Designing a minibinder against the ribonuclease VapC32

A lone tryptophan sat among the helical leucines and polar residues of the chosen site on VapC32, a bacterial ribonuclease. A script made replacements in a 91-residue minibinder, and each design was compared with the best so far, the current lead. All structures and binding effects here were model predictions, so experiments might show something different.

Target sequence: MVLVDTSVWIDHLRSSNTTLTTLLNDGEAAIHPFIIGELACGNLKNRKEILSLLHALPHIDKADDDEILFFIEKHKLMGLGIGLIDIHLLASCKLGNAQLFTRDKRLRQAAEHLEVSIS

Starting binder: KKKIKYIALLFALNNDKPDPTDLFIFLLKIVTTIRGFLVEVLGIKDPKNFPFKIVDAEQDDDKIEIYAQSDNKKFEIVYDLKTDKIVEYKQ

Backbone model:
């Protein structure tokens, strides 16, 4: 399963993303509660339909607060210029044995270090 | 009759200038409809961790014949483009 972050979903809504279309076709694309939340904060075309369809995709479970604090310390994720949501995505991928697909350079570098990047 | 691995490519073949959002909705509708159908007919207890993939697809008029695979099982599914529903299923 590949967890697709907000940057990739937004990119595909503006122009086709070949990697995302392949992941969807192969049933490998996954969503996360925080990614749905970030997309819901934006101005989506066909908002109600798109959010409903995203909820029907496979979900990667959210880590709890203690798991996140442990994950930050274990992997020295402080001070890397990535946010709490980014850390949640990395943790969820590690715990769920999934890979992360992102266009954010800093998040991708952290995902590569953690060996959870699709690339 | 040409087999096409990507549902998005079928959409592009039926539209001169596909809107990226409409293409995205088309792909999501088909994938999520198939997933929901397979979860129901297979009695999947954890739908969020149900692996399947579309291995082939063929379009015939307003219907798409979809070949999907989950673990050792293969499925032939007919999706109706006019109703957005599955109208045939073979295991």
């Amino acid at each position: 399963m590949v967890l697709v972050d907000t940057s990739v979903w937004i990119d595909h809504l503006r122009s086709s993303n070949t990697t995302l279309t392949t992941l969807l076709n192969d049933g490998e694309a996954a969503i996360h509660p925080f990614i749905i939340g970030e997309l819901a904060c934006g101005n989506l075309k066909n908002r109600k339909e798109i959010l409903s369809l995203l909820h029907a995709l496979p979900h990667i479970d959210k880590a709890d607060d203690d798991e996140i604090l442990f994950f930050i310390e274990k992997h020295k994720l402080m001070g890397l210029g990535i946010g709490l949501i980014d850390i949640h995505l990395l943790a969820s991928c590690k715990l769920g044995n999934a890979q992360l697909f992102t266009r954010d350079k800093r998040l991708r570098q952290a995902a590569e270090h953690l060996e959870v990047s699709i690339s | 009759k040409k087999k096409i691995k990507y549902i998005a490519l079928l959409f592009a073949l039926n539209n001169d200038k596909p809107d990226p959002t409409d293409l995205f909705i088309f792909l999501l509708k088909i994938v999520t409809t198939i997933r929901g159908f397979l979860v129901e007919v297979l009695g999947i207890k954890d739908p969020k961790n149900f692996p399947f993939k579309i291995v082939d697809a063929e379009q015939d008029d307003d219907k798409i014949e979809i070949y999907a695979q989950s673990d050792n099982k293969k499925f032939e599914i007919v999706y109706d483009l006019k109703t957005d529903k599955i109208v045939e299923y073979k295991q």

Initially, the binder's second helix lay against target residues including Trp9, Leu24, Leu53 and Leu57. Binder Asp19 and Lys29 formed salt bridges with target Lys45 and Glu49, and the binder's first strand hydrogen-bonded to target Asn25.

Design 1. F52V brought a large predicted gain and became the current lead. In a binder loop, Phe52 had only grazed target Asp26 and Gly27, whereas Val52 made a backbone-to-backbone hydrogen bond with Gly27. Any benefit from the side chain was probably indirect, with compact, β-branched valine suiting the loop's shape.

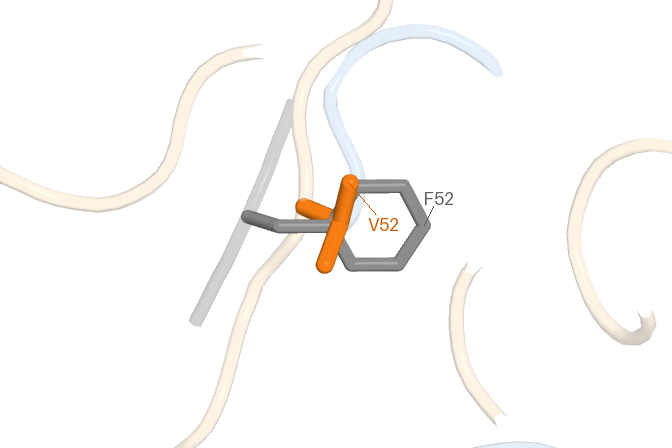
F52V, with no target residue close enough to draw; close-ups show old side chains in gray, new ones in orange and target residues in blue. Throughout, dashed lines are the polar contacts of just the one model drawn; the text goes by what most predictions agree on, which may be fewer bonds.

Design 2. With V31Y and K53R, predicted binding was much weaker. On the second helix, Val31 had skimmed target Leu24, while the larger Tyr31 reached Gly27 and Leu57. Strand position 53 stayed against target Asp26. Binder Lys5 lost its backbone hydrogen bond to target Asn25, and binder Lys29 left Leu53. The ring may have displaced its neighbours, though neither replacement was tested alone.

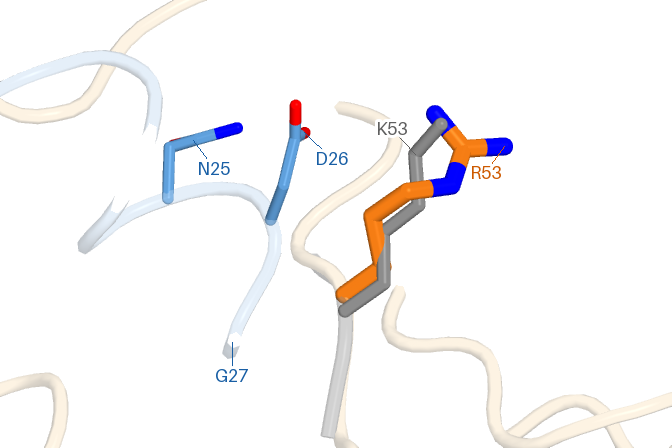
K53R beside target Asn25, Asp26 and Gly27.

Design 3. Y6T with K53Y was far inferior by the score. Tyr6, on the first helix, had rested against target Thr22 and Asn25, but the shorter Thr6 found no steady partner. Tyr53 still touched target Asp26, without lysine's complementary charge. Binder Lys5 and Ile7 also lost their backbone hydrogen bonds to Asn25. Either replacement could have been responsible.

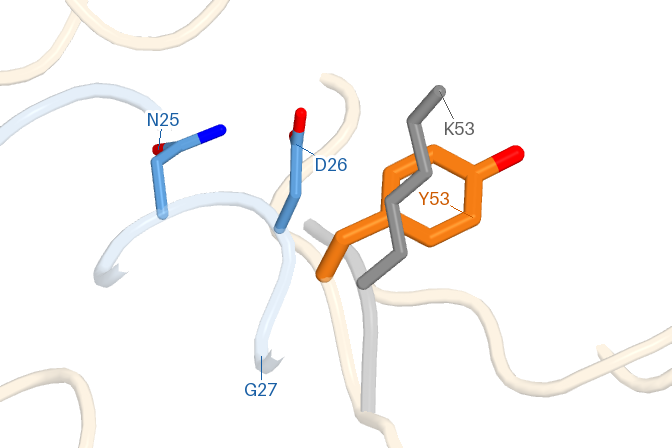
K53Y near target Asn25, Asp26 and Gly27.

Design 4. L23H and L28K, both on the second helix, caused a large predicted loss, and the binder could no longer be placed reliably. Leu23 had only brushed target Ser16, but Leu28 had nestled against target Leu24, Leu53 and Leu57. Putting a charge among those leucines was the likelier cause, since burying it means stripping away its water.

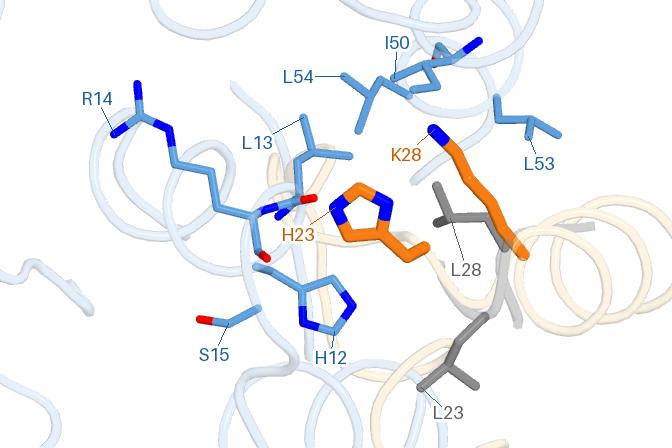
L28K and L23H overlaid on the earlier pose, with target residues including His12, Ser15, Leu53 and Leu54.

Design 5. Predicted affinity fell with I7N. The backbone of Ile7 had hydrogen-bonded to target Asn25, while Asn7 made no lasting contact. Binder Lys5 and Ile54 each lost a bond to Asn25 too. Since these were backbone interactions, the hydrophobic side chain may have mattered by holding the first helix in position.

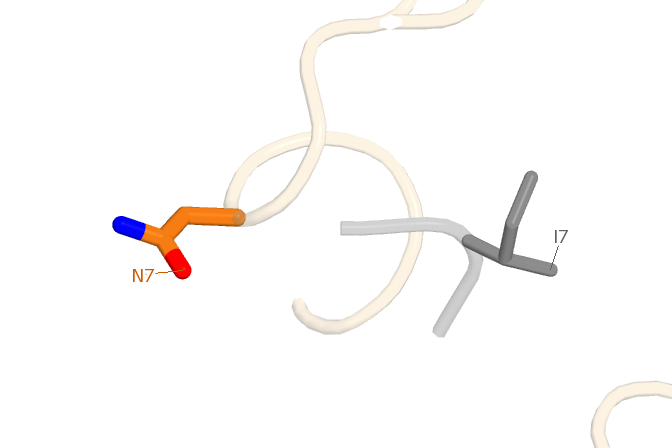
I7N, with the old binder overlaid on the new pose and no target residue close enough to draw.

Design 6. K48R with I54V left predicted binding about the same, and the current lead stayed. Arginine preserved the salt bridge from loop position 48 to target Asp61. On the strand, Val54 kept the hydrogen bonds to target Asn25, which used the binder's backbone and evidently tolerated a smaller side chain.

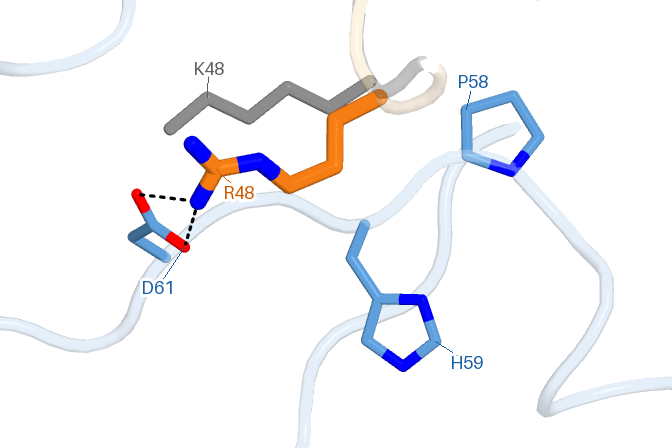
K48R with target Pro58, His59 and Asp61.

Design 7. K48Y also scored level with the current lead and was not kept. The salt bridge to target Asp61 gave way to ring contacts with target Met1, His59 and Ile60, plus a hydrogen bond to the Gly96 backbone. One kind of interaction apparently compensated for the other.

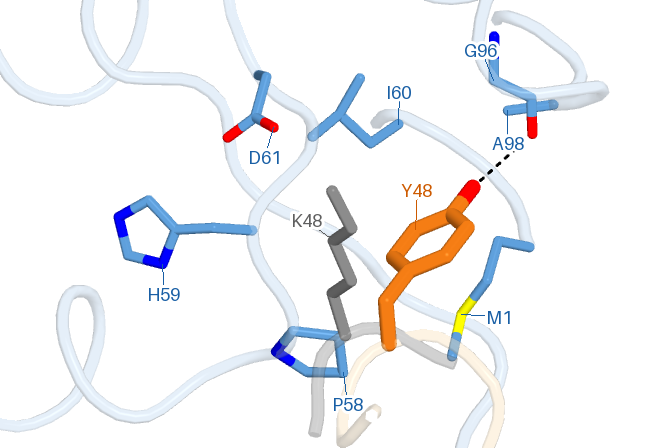
K48Y among target residues including Met1, His59, Ile60, Asp61 and Gly96.

Design 8. Y6N and L23M made no real difference to predicted affinity and were dropped. Asn6 only grazed target Thr21, Thr22 and Asn25, where tyrosine had leaned on the latter two. Met23 met target Ser16 more fully than leucine had. Unless these effects cancelled, neither binder position contributed much through those contacts.

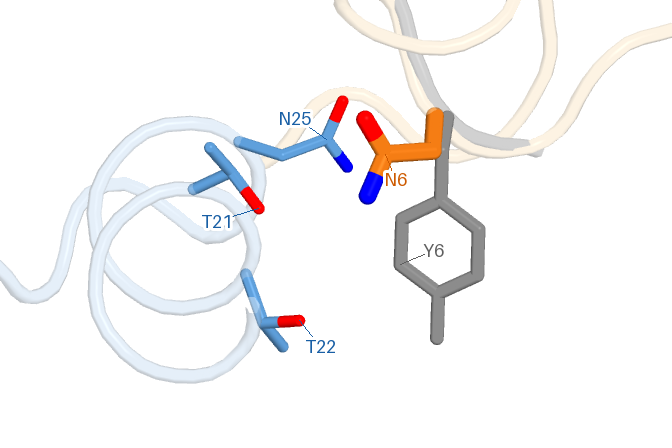
Y6N near target Thr21, Thr22 and Asn25.

Design 9. The binder carrying N49T and P51T was expected to be stronger and became the current lead. In the loop, Asn49 had lacked a steady partner and Pro51 had just brushed target Met1 and Gly27. Both threonines now lay against Met1, and Thr51 also against Gly27. Binder Lys48 gained a backbone hydrogen bond with target His59, while Val52 lost its bond to Gly27. Together, the replacements seemed to reseat the loop.

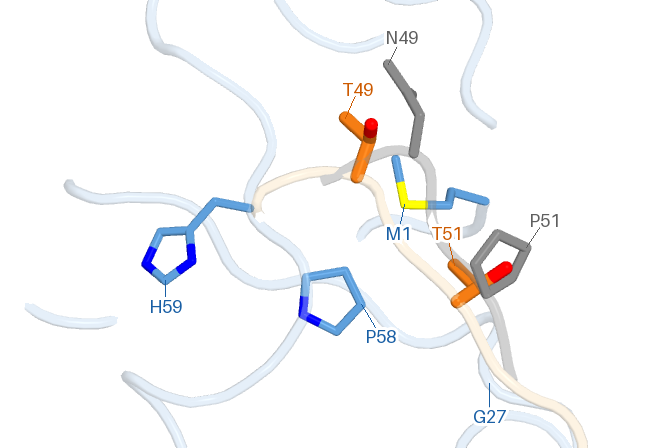
P51T and N49T with target Met1, Gly27, Pro58 and His59.

Design 10. T83S was neither superior nor inferior by the score and was not retained. Neither residue at this loop position held a contact with the target. Binder Phe24 lost touch with target Ile50, at no apparent cost.

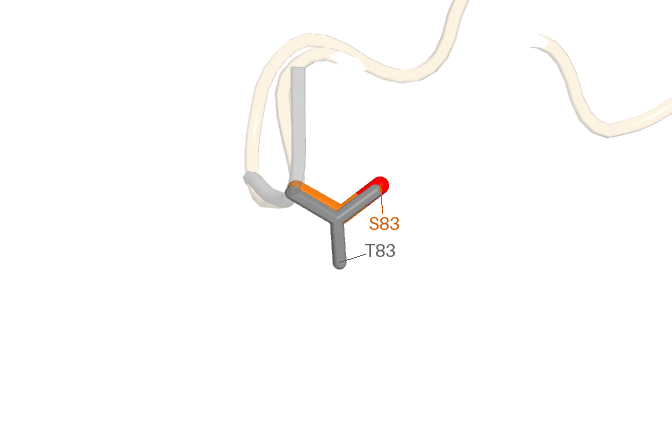
T83S, with no target residue close enough to draw.

Design 11. Predicted binding was weaker with R35F and I54M. On the second helix, Phe35 kept arginine's contact with target Pro58 but could not reproduce its hydrogen bond to the Ala56 backbone. Met54 retained the strand's bonds to target Asn25 and added packing there. Binder Lys48 and Thr49 let go of target His59 and Met1, so a loosened loop may have contributed.

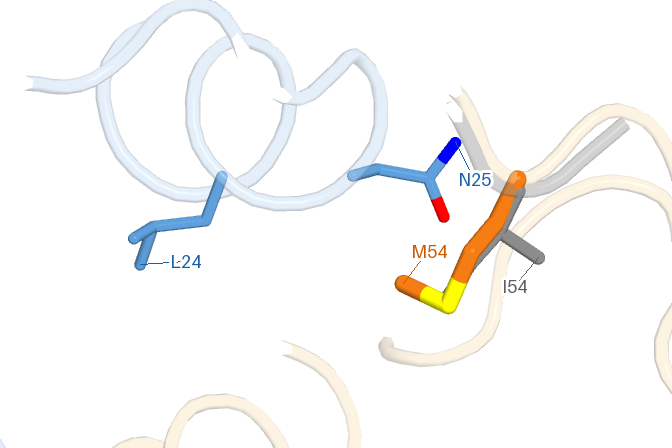
I54M beside target Leu24 and Asn25.

Design 12. I25Q with K48H sent predicted affinity sharply down, leaving no dependable binding arrangement. Ile25, on the second helix, had sat against target Asn46 and Ile50, while Lys48 had engaged target His59 and Asp61. Because position 48 had earlier tolerated both arginine and tyrosine, suspicion fell mainly on the polar glutamine facing Ile50.

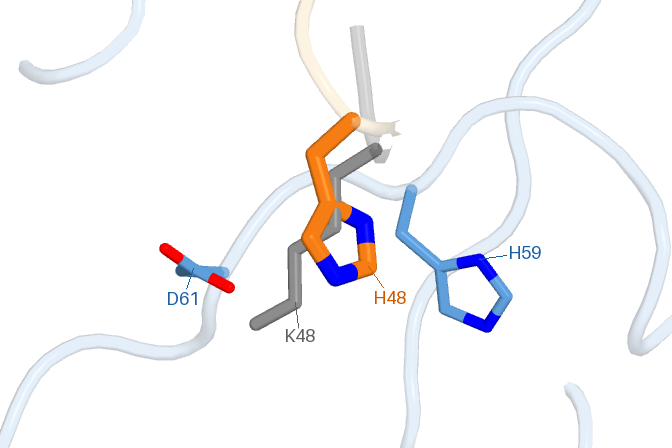
K48H overlaid on the earlier pose, with target His59 and Asp61.

Design 13. V52L produced a large predicted loss. Val52 had been only lightly touching target Asn25, Asp26 and Gly27, and Leu52 regained the backbone hydrogen bond with Gly27, so that bond alone could not explain valine's advantage. Binder Arg35 lost its bond to target Ala56, and Lys48 left His59. With phenylalanine also inferior here, the loop seemed to prefer a small, β-branched residue.

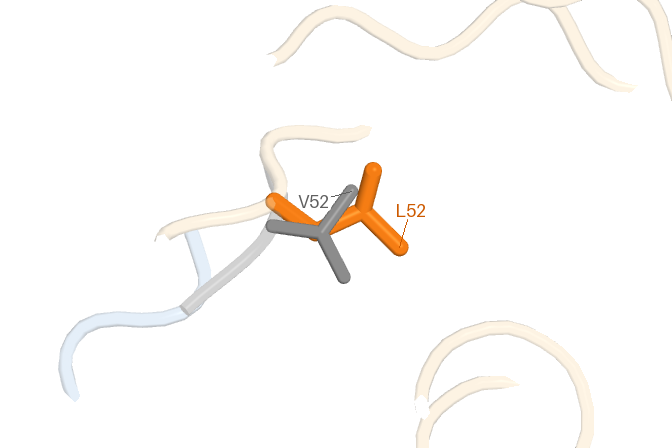
V52L, with no target residue close enough to draw.

Design 14. I7S plus P20F was inferior by the score. Like asparagine earlier, Ser7 lost the backbone bond to target Asn25. At the start of the second helix, Pro20 had touched target Arg14 and Ser15, whereas Phe20 covered His12, Ser15 and Ser16. A new salt bridge from binder Lys53 to target Asp26 did not rescue the design. The result fitted a preference for hydrophobic Ile7, although losing proline could also have mattered.

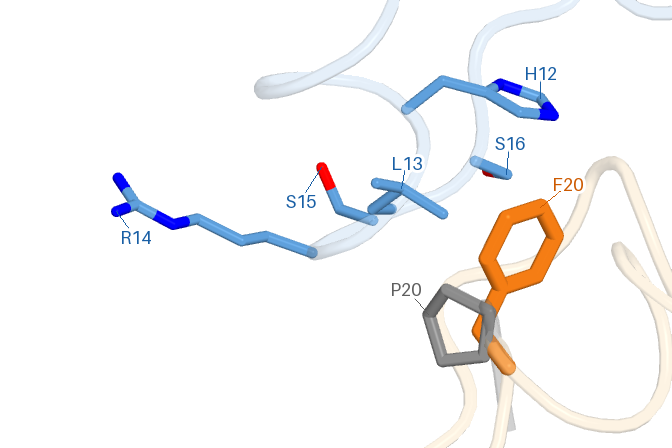
P20F alongside target His12, Leu13, Arg14, Ser15 and Ser16.

Design 15. Y6F and L27F gave what was expected to be a weaker binder. Phe6 lost tyrosine's contact with target Thr22 and only skimmed Asn25. On the second helix, Phe27 kept leucine's partners, target Thr21 and Leu24, and added Asn25. Binder Lys5 and Ile7 lost their bonds to that asparagine, perhaps because the larger ring crowded it.

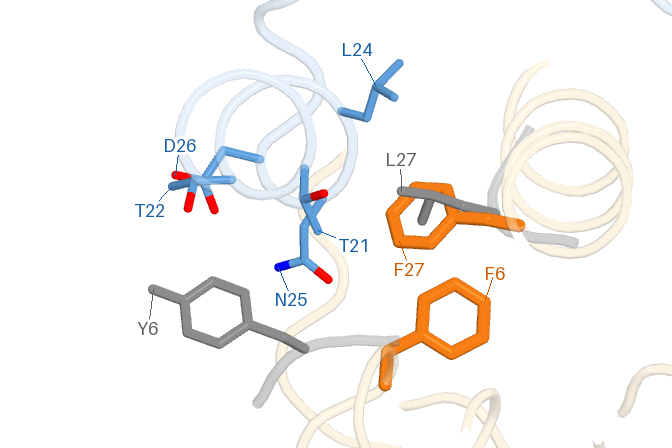
L27F and Y6F with target Thr21, Thr22, Leu24, Asn25 and Asp26.

Design 16. After F24A and I25F, predicted binding was far weaker, and the binder's placement became uncertain. Phe24 had covered target Trp9, His12, Leu13 and Ile50, with binder Ile25 next door against Asn46 and Ile50. Alanine might have left a cavity, or the new ring might have clashed, but the pair could not separate these explanations.

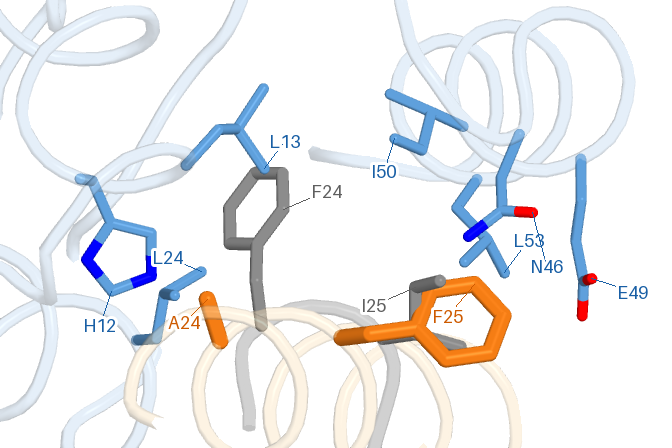
F24A and I25F with target residues including His12, Leu13, Asn46 and Ile50.

Design 17. Predicted affinity dropped with L28I and R35L. Ile28 kept target Leu53 and Leu57 but traded Leu24 for Trp9. Leu35 could not make arginine's hydrogen bond and merely brushed target Ala56 and Pro58. Binder Thr49 and Thr51 lost contacts as well. Both hydrophobic replacements of Arg35 had now accompanied losses, though neither was isolated.

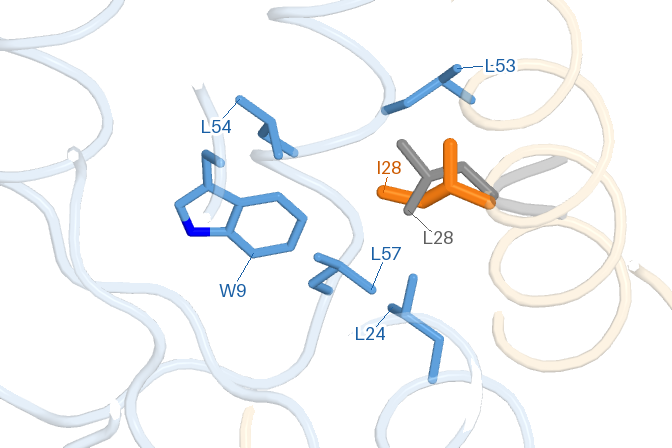
L28I among target Trp9, Leu24, Leu53, Leu54 and Leu57.

Design 18. Y6L with F24L was far superior by the score and became the current lead. Leu6 gave up target Thr22 and only grazed Asn25. Binder Leu24 kept target Trp9 and His12 while releasing Leu13 and Ile50. Binder Pro20 left Arg14 to meet His12 and hydrogen-bond to it through its backbone, and binder Ile7 reached target Thr21. The smaller side chains may have let the helices settle better, though neither could be credited alone. Binder Lys5 and Ile7 lost their bonds to Asn25 here too, so those were apparently dispensable.

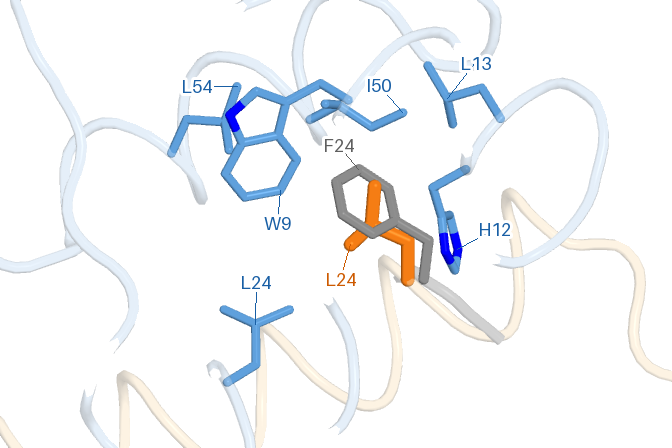
F24L with target residues including Trp9, His12, Leu13 and Ile50.

Design 19. L27T made predicted binding much weaker. Leu27 had spanned target Thr21 and Leu24, but threonine reached only the latter. Binder Pro20 lost its hold on target His12 and returned to Arg14. Being shorter, more polar and less suited to a helix, threonine probably filled this spot poorly.

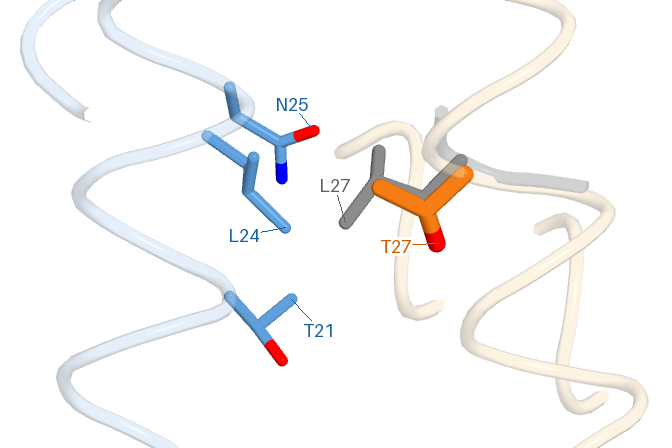
L27T near target Thr21, Leu24 and Asn25.

Design 18 was the best overall, carrying Y6L, F24L, N49T, P51T and F52V. Its interface was modelled with confidence, and its predicted binding was far stronger than that of the starting binder.

Final binder: KKKIKLIALLFALNNDKPDPTDLLIFLLKIVTTIRGFLVEVLGIKDPKTFTVKIVDAEQDDDKIEIYAQSDNKKFEIVYDLKTDKIVEYKQ

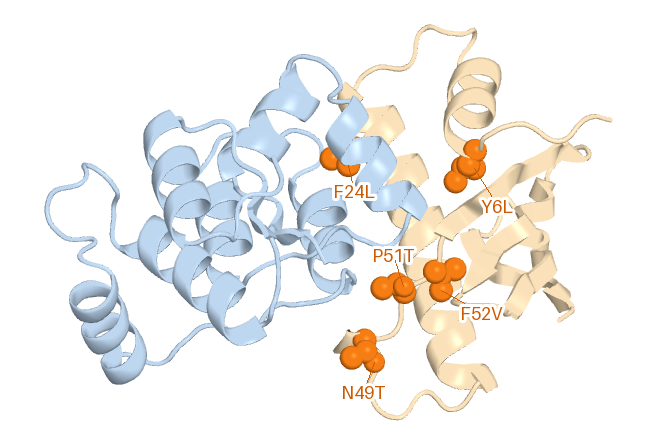
The final complex, with the target in pale blue, the binder in pale orange and side chains that differ from the start as orange spheres.

For this target, the predictions favored medium-sized aliphatic side chains along the binder's second helix: Leu24 against target Trp9 and His12, Ile25 against Ile50, Leu27 across Thr21 and Leu24, and Leu28 against the Leu24, Leu53 and Leu57 patch. Binder Pro20 met target His12 at one end, and Arg35 lay against Pro58 at the other.

Around that core, the best design kept salt bridges from binder Asp19, Lys29 and Lys48 to target Lys45, Glu49 and Asp61, although position 48 also accepted arginine or tyrosine. The backbone of binder Ile54 bonded to target Asn25, with Lys53 beside Asp26. The predictions also favored hydrophobic Ile7, compact Val52 and the threonine pair at binder positions 49 and 51.

The clearest things to avoid were polar replacements at binder positions 7 and 27 and larger residues at 52. Paired replacements also argued, less directly, against polarity or charge at 25 and 28, alanine at 24, aromatic rings at 25, 27 and 31, and replacing Arg35 or Lys53.